# An antibody Fv at an acidic turn between two helices

The site on this target, a DUF4041 domain-containing protein from Flavobacteriales, poses a mixed chemical problem. Leucines at the end of one helix lead into an acidic loop and then a second helix. A binder must cover nonpolar surface while offering partners to the carboxylates and backbone groups that it takes away from water.

Target sequence: MKEKLNVNQIPELKQAILDLTTKEKDQMLVRLINKDQILIEQLHFKLLEDEFDLIKRFEDLKNEINEQLDANRHLISAASVYLRGKLYLSLIRNLSGKINHFAKVTKSTSYELELRTFLLVKSSEFFKTIQNEDTIFAFKARVYQVTKLKTILKLLEKQHEDLKYDFVLNYVDDLEMYVFNSLRTEINLANLNIEALRNH

Starting design: VH: EVQLVQSGAEVKKPGESLKISCKGSGYTFTDFAMHWVRQAPGQRLEWMGSIDAGDGETAYNQKFKDRFVFSLDTSVSTAYLQISSLKAEDTAVYYCARAKVNRLNYWGQGTTVTVSS VL: DIQMTQSPSSVSASVGDRVTITCSASQGIGIAANWYQQKPGKAPKLLIYHASYLRSGVPSRFSGSGSGTDFTLTISSLQPEDFATYYCQYLKDNVSTFGGGTKLEIK

Predicted complex (target, then binder):
Amino acid sequence: MKEKLNVNQIPELKQAILDLTTKEKDQMLVRLINKDQILIEQLHFKLLEDEFDLIKRFEDLKNEINEQLDANRHLISAASVYLRGKLYLSLIRNLSGKINHFAKVTKSTSYELELRTFLLVKSSEFFKTIQNEDTIFAFKARVYQVTKLKTILKLLEKQHEDLKYDFVLNYVDDLEMYVFNSLRTEINLANLNIEALRNH
Amino acid sequence: EVQLVQSGAEVKKPGESLKISCKGSGYTFTDFAMHWVRQAPGQRLEWMGSIDAGDGETAYNQKFKDRFVFSLDTSVSTAYLQISSLKAEDTAVYYCARAKVNRLNYWGQGTTVTVSS
Amino acid sequence: DIQMTQSPSSVSASVGDRVTITCSASQGIGIAANWYQQKPGKAPKLLIYHASYLRSGVPSRFSGSGSGTDFTLTISSLQPEDFATYYCQYLKDNVSTFGGGTKLEIK
């Protein structure tokens, strides 16, 4: 395991960096940013985009998630009982990775919450039969979905009370119908407290 | 939704003072500078100056250094333009606009000020 | 102080025409030029910033170009809703100057 040093822990280095000329800082900054694709994307979002662009990123990703789930519905359902759980798990991991990227670039916890909830509800609805199967990969998919529900609960707790109220109004029925019923055993095994979604 | 909402129209006499408010919502007020822009009837846009909502630093167009004062109340996410010793030539629409990385991306609706005897 | 000289001061054009508006800075400003549209009785609306970056939601018929001292706003195919006054602006480090404006009249 690699220990990461923070520049603030090396005072002589920090001071040497701060003492660079403006031209030297500019050149070094661009060179360093170019080494990391995520930094490029974060700075593009932070510096060049406006609040409307955040909404567009959210809507485009939400539409992509829905399209990918719908397009794969027949293909995955037609696979053998031993394969379709694995294909399903692979799909939801891939889409969750796109949400991870969105969250890392934009740092919008409220849109991240909505995207993760949308994926959890829609995948559980569209792949209900596969998710409820008595197979090793269907079990792994249910466990994975509980980890995503846990993430959703953590994100929800960070929100302002008015957003928490709106979230419950908008999603609790779908969560009960498509998620909690499907994942009841795994929620209990994880000792996950879902009462925050019920008490508002 | 980002909004800048300005106080209502003013009718004033020469020599009086007024204070225009600009309330920002839908964003972190202290992350951005607020600019003030004047437009006399039928005339071009005229930049008056700016105030950084984070540290209160101001920049004024030289034309507006004497009678025009920018201020903030960050507790209510509001920028103010105070005009003293009003003159007839101060008759104009006054806009606030939020700056983000060298652009004015959101504008208030404007406050019409009429100065007449 | 940096001055922005905008031309022409007015232009009449028909729907479908290509319209070009220019702006000259009194000294080099890199790409620190912005373009705004203003309709009568309304606040200005940002179209283009950093010389050529089209704001999201602005129709793609609008484009900007230039660097240094000379900047151009182009409308590739004029629409009826493009009747407005257009302003260029220098803005850097919270200091700004507007151009004189160009009134676009649609025949």

Numbering is sequential along each chain. Binder residues are marked VH or VL, and unmarked residues are the target's. Every structure and every effect on binding described here comes from computation, and none has been measured.

At the start, VH CDR-H3 and the region around VL CDR-L2 meet the target between Lys46 and Asp53. Each trial is compared with the working design, the best one up to that point.

## CDR-L2 beside Asp50 and Leu48

Trial 1 changes VL Arg55 to His, and the predicted effect is negative. Arginine forms a salt bridge with Asp50, whereas histidine, shorter and usually uncharged, only rests against it. The lost charge pair is the visible difference, but a poor fit of the ring could also be responsible. The working design keeps arginine.

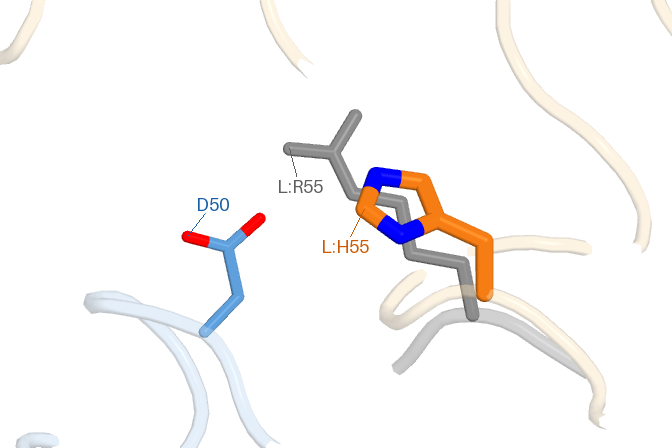
VL Arg55 to His beside Asp50, with the old side chain gray, the new one orange and the target's residues blue. The close-ups each come from a single predicted structure, whose polar contacts are dashed; the text goes by what most predictions agree on, which may be fewer bonds.

Trial 2 changes VL His50 to Tyr, and predicted affinity increases. Histidine only grazes Leu48, while tyrosine packs against it. The larger aromatic ring probably covers the leucine's nonpolar side chain better. VL Tyr50 joins the working design.

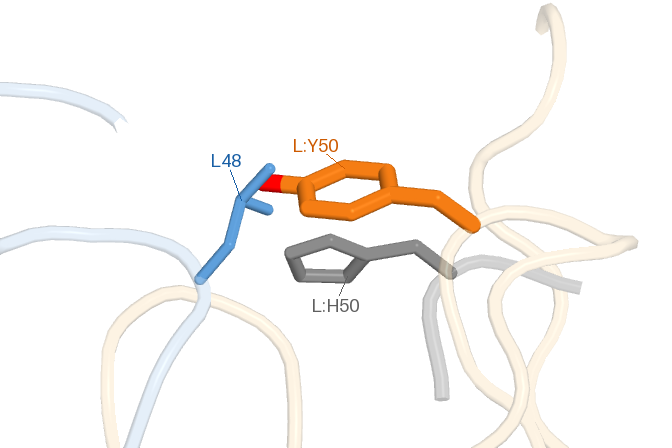
VL His50 to Tyr, with the target's Leu48.

## The VH loops and the target backbone

Trial 3 changes VH Tyr106 to Leu, leaving computed binding about level. Tyrosine lightly brushes Asp50, Glu51 and Phe52, and leucine has no lasting contact with the target. Those light touches seem to contribute little, and the change is not kept.

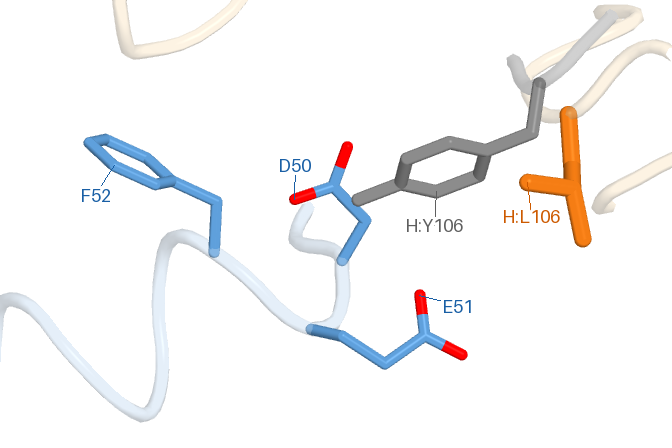
VH Tyr106 to Leu, with the target's Asp50, Glu51 and Phe52.

Trial 4 changes VH Gly54 to Asp, and predicted affinity hardly moves. Neither residue at this CDR-H2 position touches the target consistently, so the new charge is presumably too distant to matter. Glycine stays.

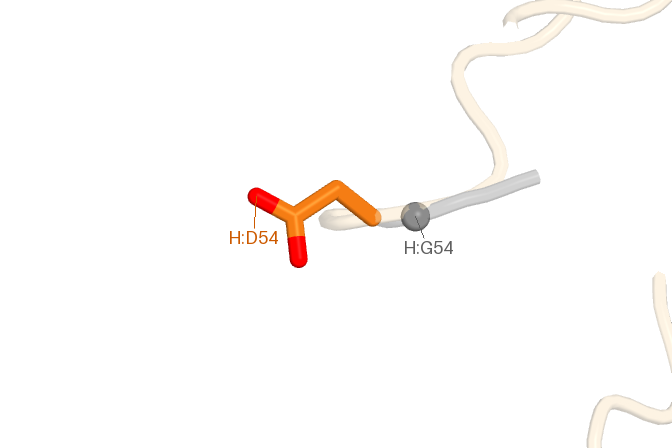
VH Gly54 to Asp, with no target residue near enough to draw.

Trial 5 changes VH Lys100 to Asp, and computed binding goes down sharply. Lysine hydrogen-bonds to the backbone of Lys46 and Glu49, where a helix ends. Such ends expose carbonyl oxygens that welcome a positively charged donor. Aspartate cannot donate those bonds and brings negative charge to an acidic patch. The variant cannot be placed reliably on the target, so this explanation rests on the old contacts. Lysine stays.

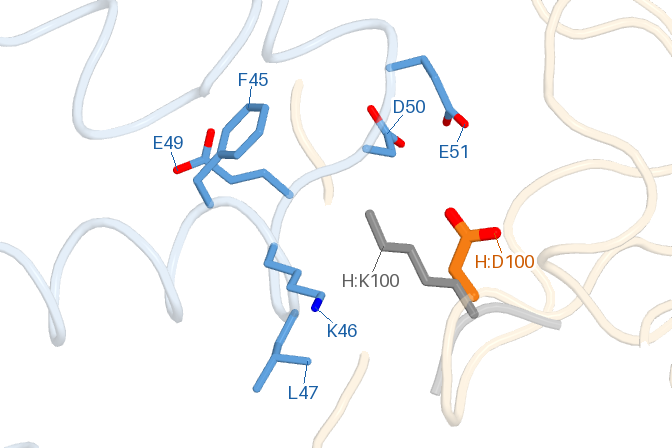
VH Lys100 to Asp, laid onto the earlier design's pose, with the target's Lys46, Glu49, Asp50 and Glu51 among the residues drawn.

Trial 6 changes VH Lys100 to Arg and VL Tyr49 to Arg, a pair that is expected to hurt. VH Arg100 preserves the backbone bonds and adds a salt bridge to Glu51. VL Arg49, in the framework, still bonds to the backbone of Leu48 but loses tyrosine's packing against that residue. Lost nonpolar cover may outweigh the new salt bridge, although neither change is tested alone. Both are dropped.

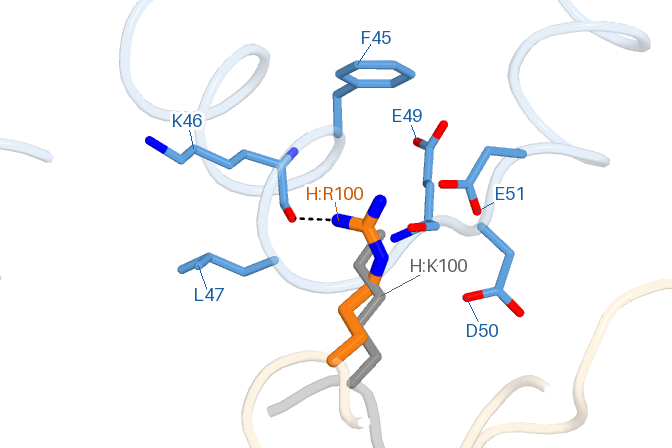
VH Lys100 to Arg, with the target's Lys46, Glu49 and Glu51 among the residues drawn.

Trial 7 changes VH Arg103 to Met and VH Tyr106 to Ile, and the predicted effect is strongly negative. Arginine hydrogen-bonds to the backbone of Leu47 and Leu48 and also packs against Leu48, while tyrosine makes only glancing contacts. No trustworthy pose emerges for the variant. Methionine's side chain cannot donate hydrogen bonds, making it the likelier cause, especially as leucine is tolerated at VH 106. Isoleucine may still share the blame, and neither change is kept.

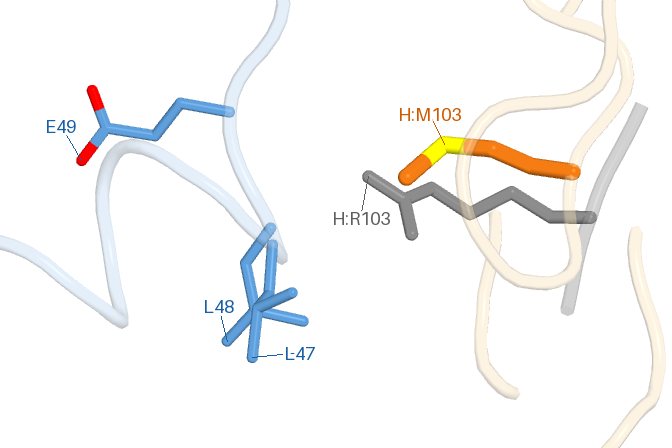
VH Arg103 to Met, with the target's Leu47, Leu48 and Glu49.

## CDR-L2 along the second helix

Trial 8 changes VH Leu104 to Met and VL Arg55 to Lys, with little effect on predicted affinity. Neither side chain at VH 104 engages the target steadily, and lysine retains the salt bridge to Asp50. The interface chemistry is much the same, and the working design stands.

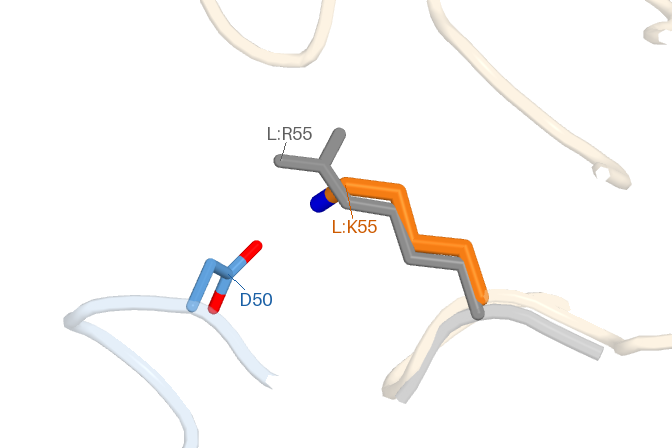
VL Arg55 to Lys, with the target's Asp50.

Trial 9 changes VL Arg55 to Ser, and computed binding holds roughly steady. The salt bridge disappears, and serine scarcely reaches Asp50. This bridge therefore looks dispensable, and its loss alone is a poor explanation for trial 1. Histidine may fit awkwardly, though the contacts do not settle this, and that trial precedes VL Tyr50. Arginine stays.

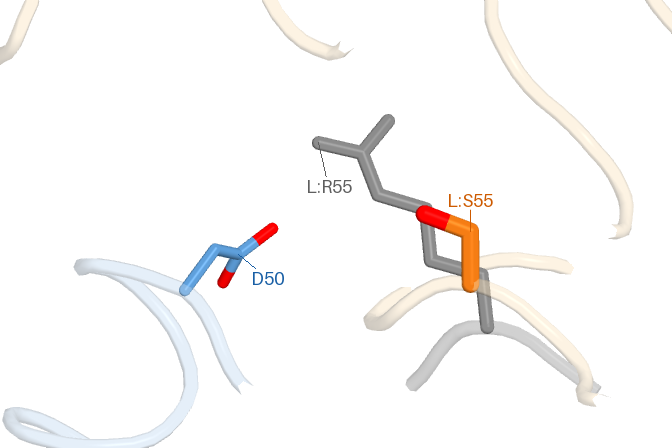
VL Arg55 to Ser, with the target's Asp50.

Trial 10 changes VL Tyr53 to Glu and VL Ser56 to Thr, and the predicted effect is about neutral. Glutamate gives up tyrosine's packing on His44 and Leu48, while threonine's hydroxyl preserves serine's hydrogen bond to Asp53. The lost packing may be worth little, unless threonine compensates. Neither change is adopted.

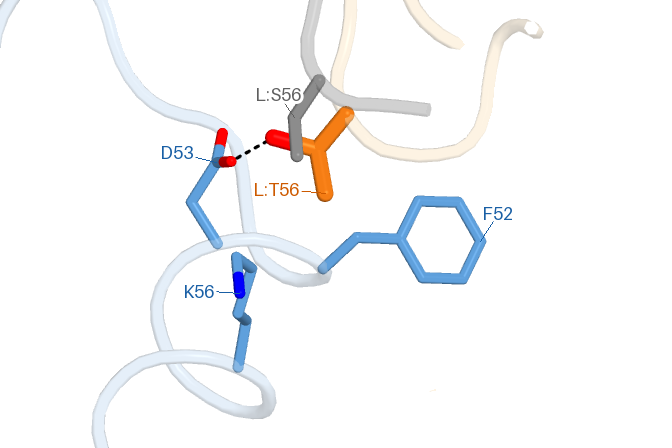
VL Ser56 to Thr, with the target's Phe52, Asp53 and Lys56.

Trial 11 changes VL Tyr53 to Pro and VL Ser56 to Tyr, which together leave predicted affinity about the same. Proline also loses contact with His44 and Leu48. VL Tyr56 trades the hydrogen bond to Asp53 for packing on Phe52 and Lys56. Gains and losses may cancel, or all may be small. The working design is unchanged.

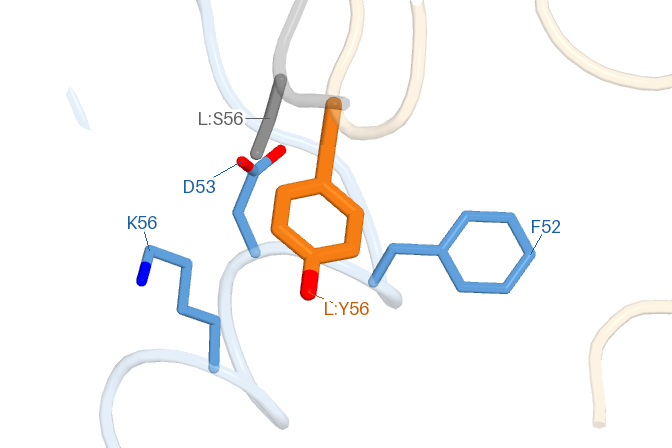
VL Ser56 to Tyr, with the target's Phe52, Asp53 and Lys56.

## Around Glu51 and Phe52

Trial 12 changes VH Tyr106 to Asn, and computed binding goes down. Of tyrosine's light contacts, only a touch on Glu51 remains. Neighbors suffer too: VH Val2 stops packing on Glu51, VH Arg98 loses its salt bridge to Glu51, and VH Lys100 loses its bond to the Lys46 backbone. Since leucine is tolerated without touching the target, a bulky, mostly nonpolar residue here may serve to hold its neighbors in place. Tyrosine stays.

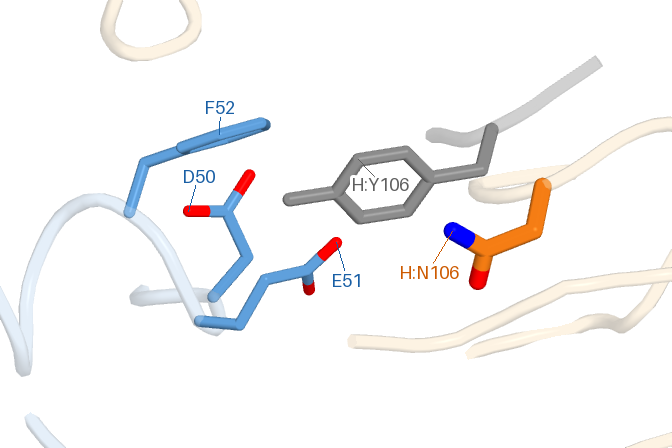
VH Tyr106 to Asn, with the target's Asp50, Glu51 and Phe52.

Trial 13 changes VH Arg98 to Glu and VH Arg103 to Asn, and predicted affinity decreases steeply. The original arginines supply the salt bridge to Glu51, backbone bonds to Leu47 and Leu48, and packing on Leu48. The variant's position on the target is too uncertain to read contacts from. Glutamate would plausibly repel Glu51, and asparagine may be too short to reach the backbone, but their effects cannot be separated. Both are discarded.

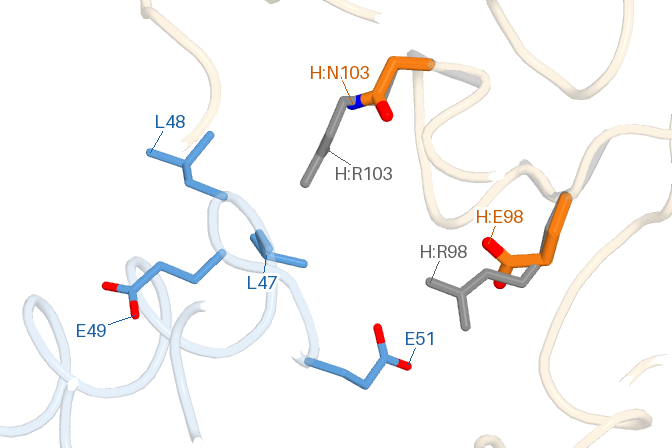
VH Arg103 to Asn and VH Arg98 to Glu, laid onto the earlier design's pose, with the target's Leu47, Leu48, Glu49 and Glu51.

Trial 14 changes VH Ala53 to Ser and VL Ser56 to Leu, a pair that is expected to help. VH 53 has no stable target contact before or after. VL Leu56 replaces the hydrogen bond to Asp53 with packing across Phe52, Asp53 and Lys56. Covering the phenyl ring and lysine's aliphatic stem is a plausible source of the gain, but no trial isolates it. Both changes enter the working design.

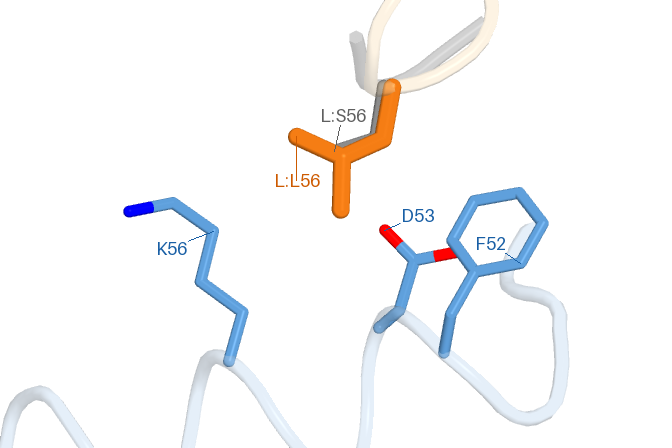
VL Ser56 to Leu, with the target's Phe52, Asp53 and Lys56.

## The whole interface

The best design carries VL His50 to Tyr, VL Ser56 to Leu and VH Ala53 to Ser. Its predicted affinity exceeds that of the start, and its modelled interface is moderately confident.

Final design: VH: EVQLVQSGAEVKKPGESLKISCKGSGYTFTDFAMHWVRQAPGQRLEWMGSIDSGDGETAYNQKFKDRFVFSLDTSVSTAYLQISSLKAEDTAVYYCARAKVNRLNYWGQGTTVTVSS VL: DIQMTQSPSSVSASVGDRVTITCSASQGIGIAANWYQQKPGKAPKLLIYYASYLRLGVPSRFSGSGSGTDFTLTISSLQPEDFATYYCQYLKDNVSTFGGGTKLEIK

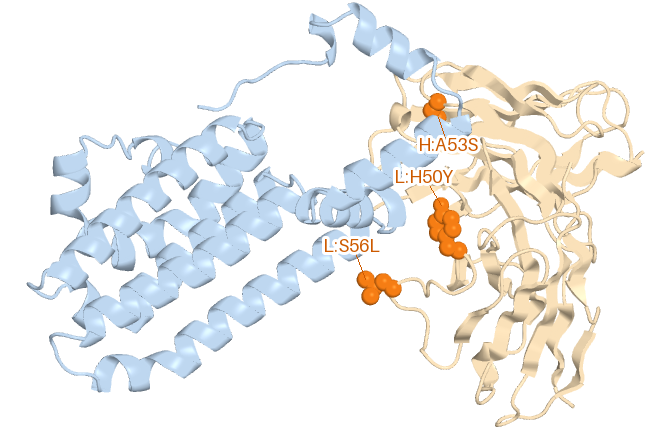
The final complex, with the target pale blue, the binder pale orange and the side chains that differ from the start as orange spheres.

The predictions favor long, positively charged donors in CDR-H3: VH Lys100 and VH Arg103 against the backbone at the helix end, and VH Arg98 against Glu51. Only lysine's role is tested alone. Around this core they favor nonpolar cover, with VL Tyr50 and probably VL Tyr49 on Leu48, and probably VL Leu56 beside Phe52. VH 106 appears to need bulk, from tyrosine or leucine, while VL 55 accepts arginine, lysine or serine.

The changes to avoid are an acid at VH 100, asparagine at VH 106, histidine at VL 55 and, on the evidence of paired changes, replacing the arginines at VH 98 and VH 103 or the tyrosine at VL 49.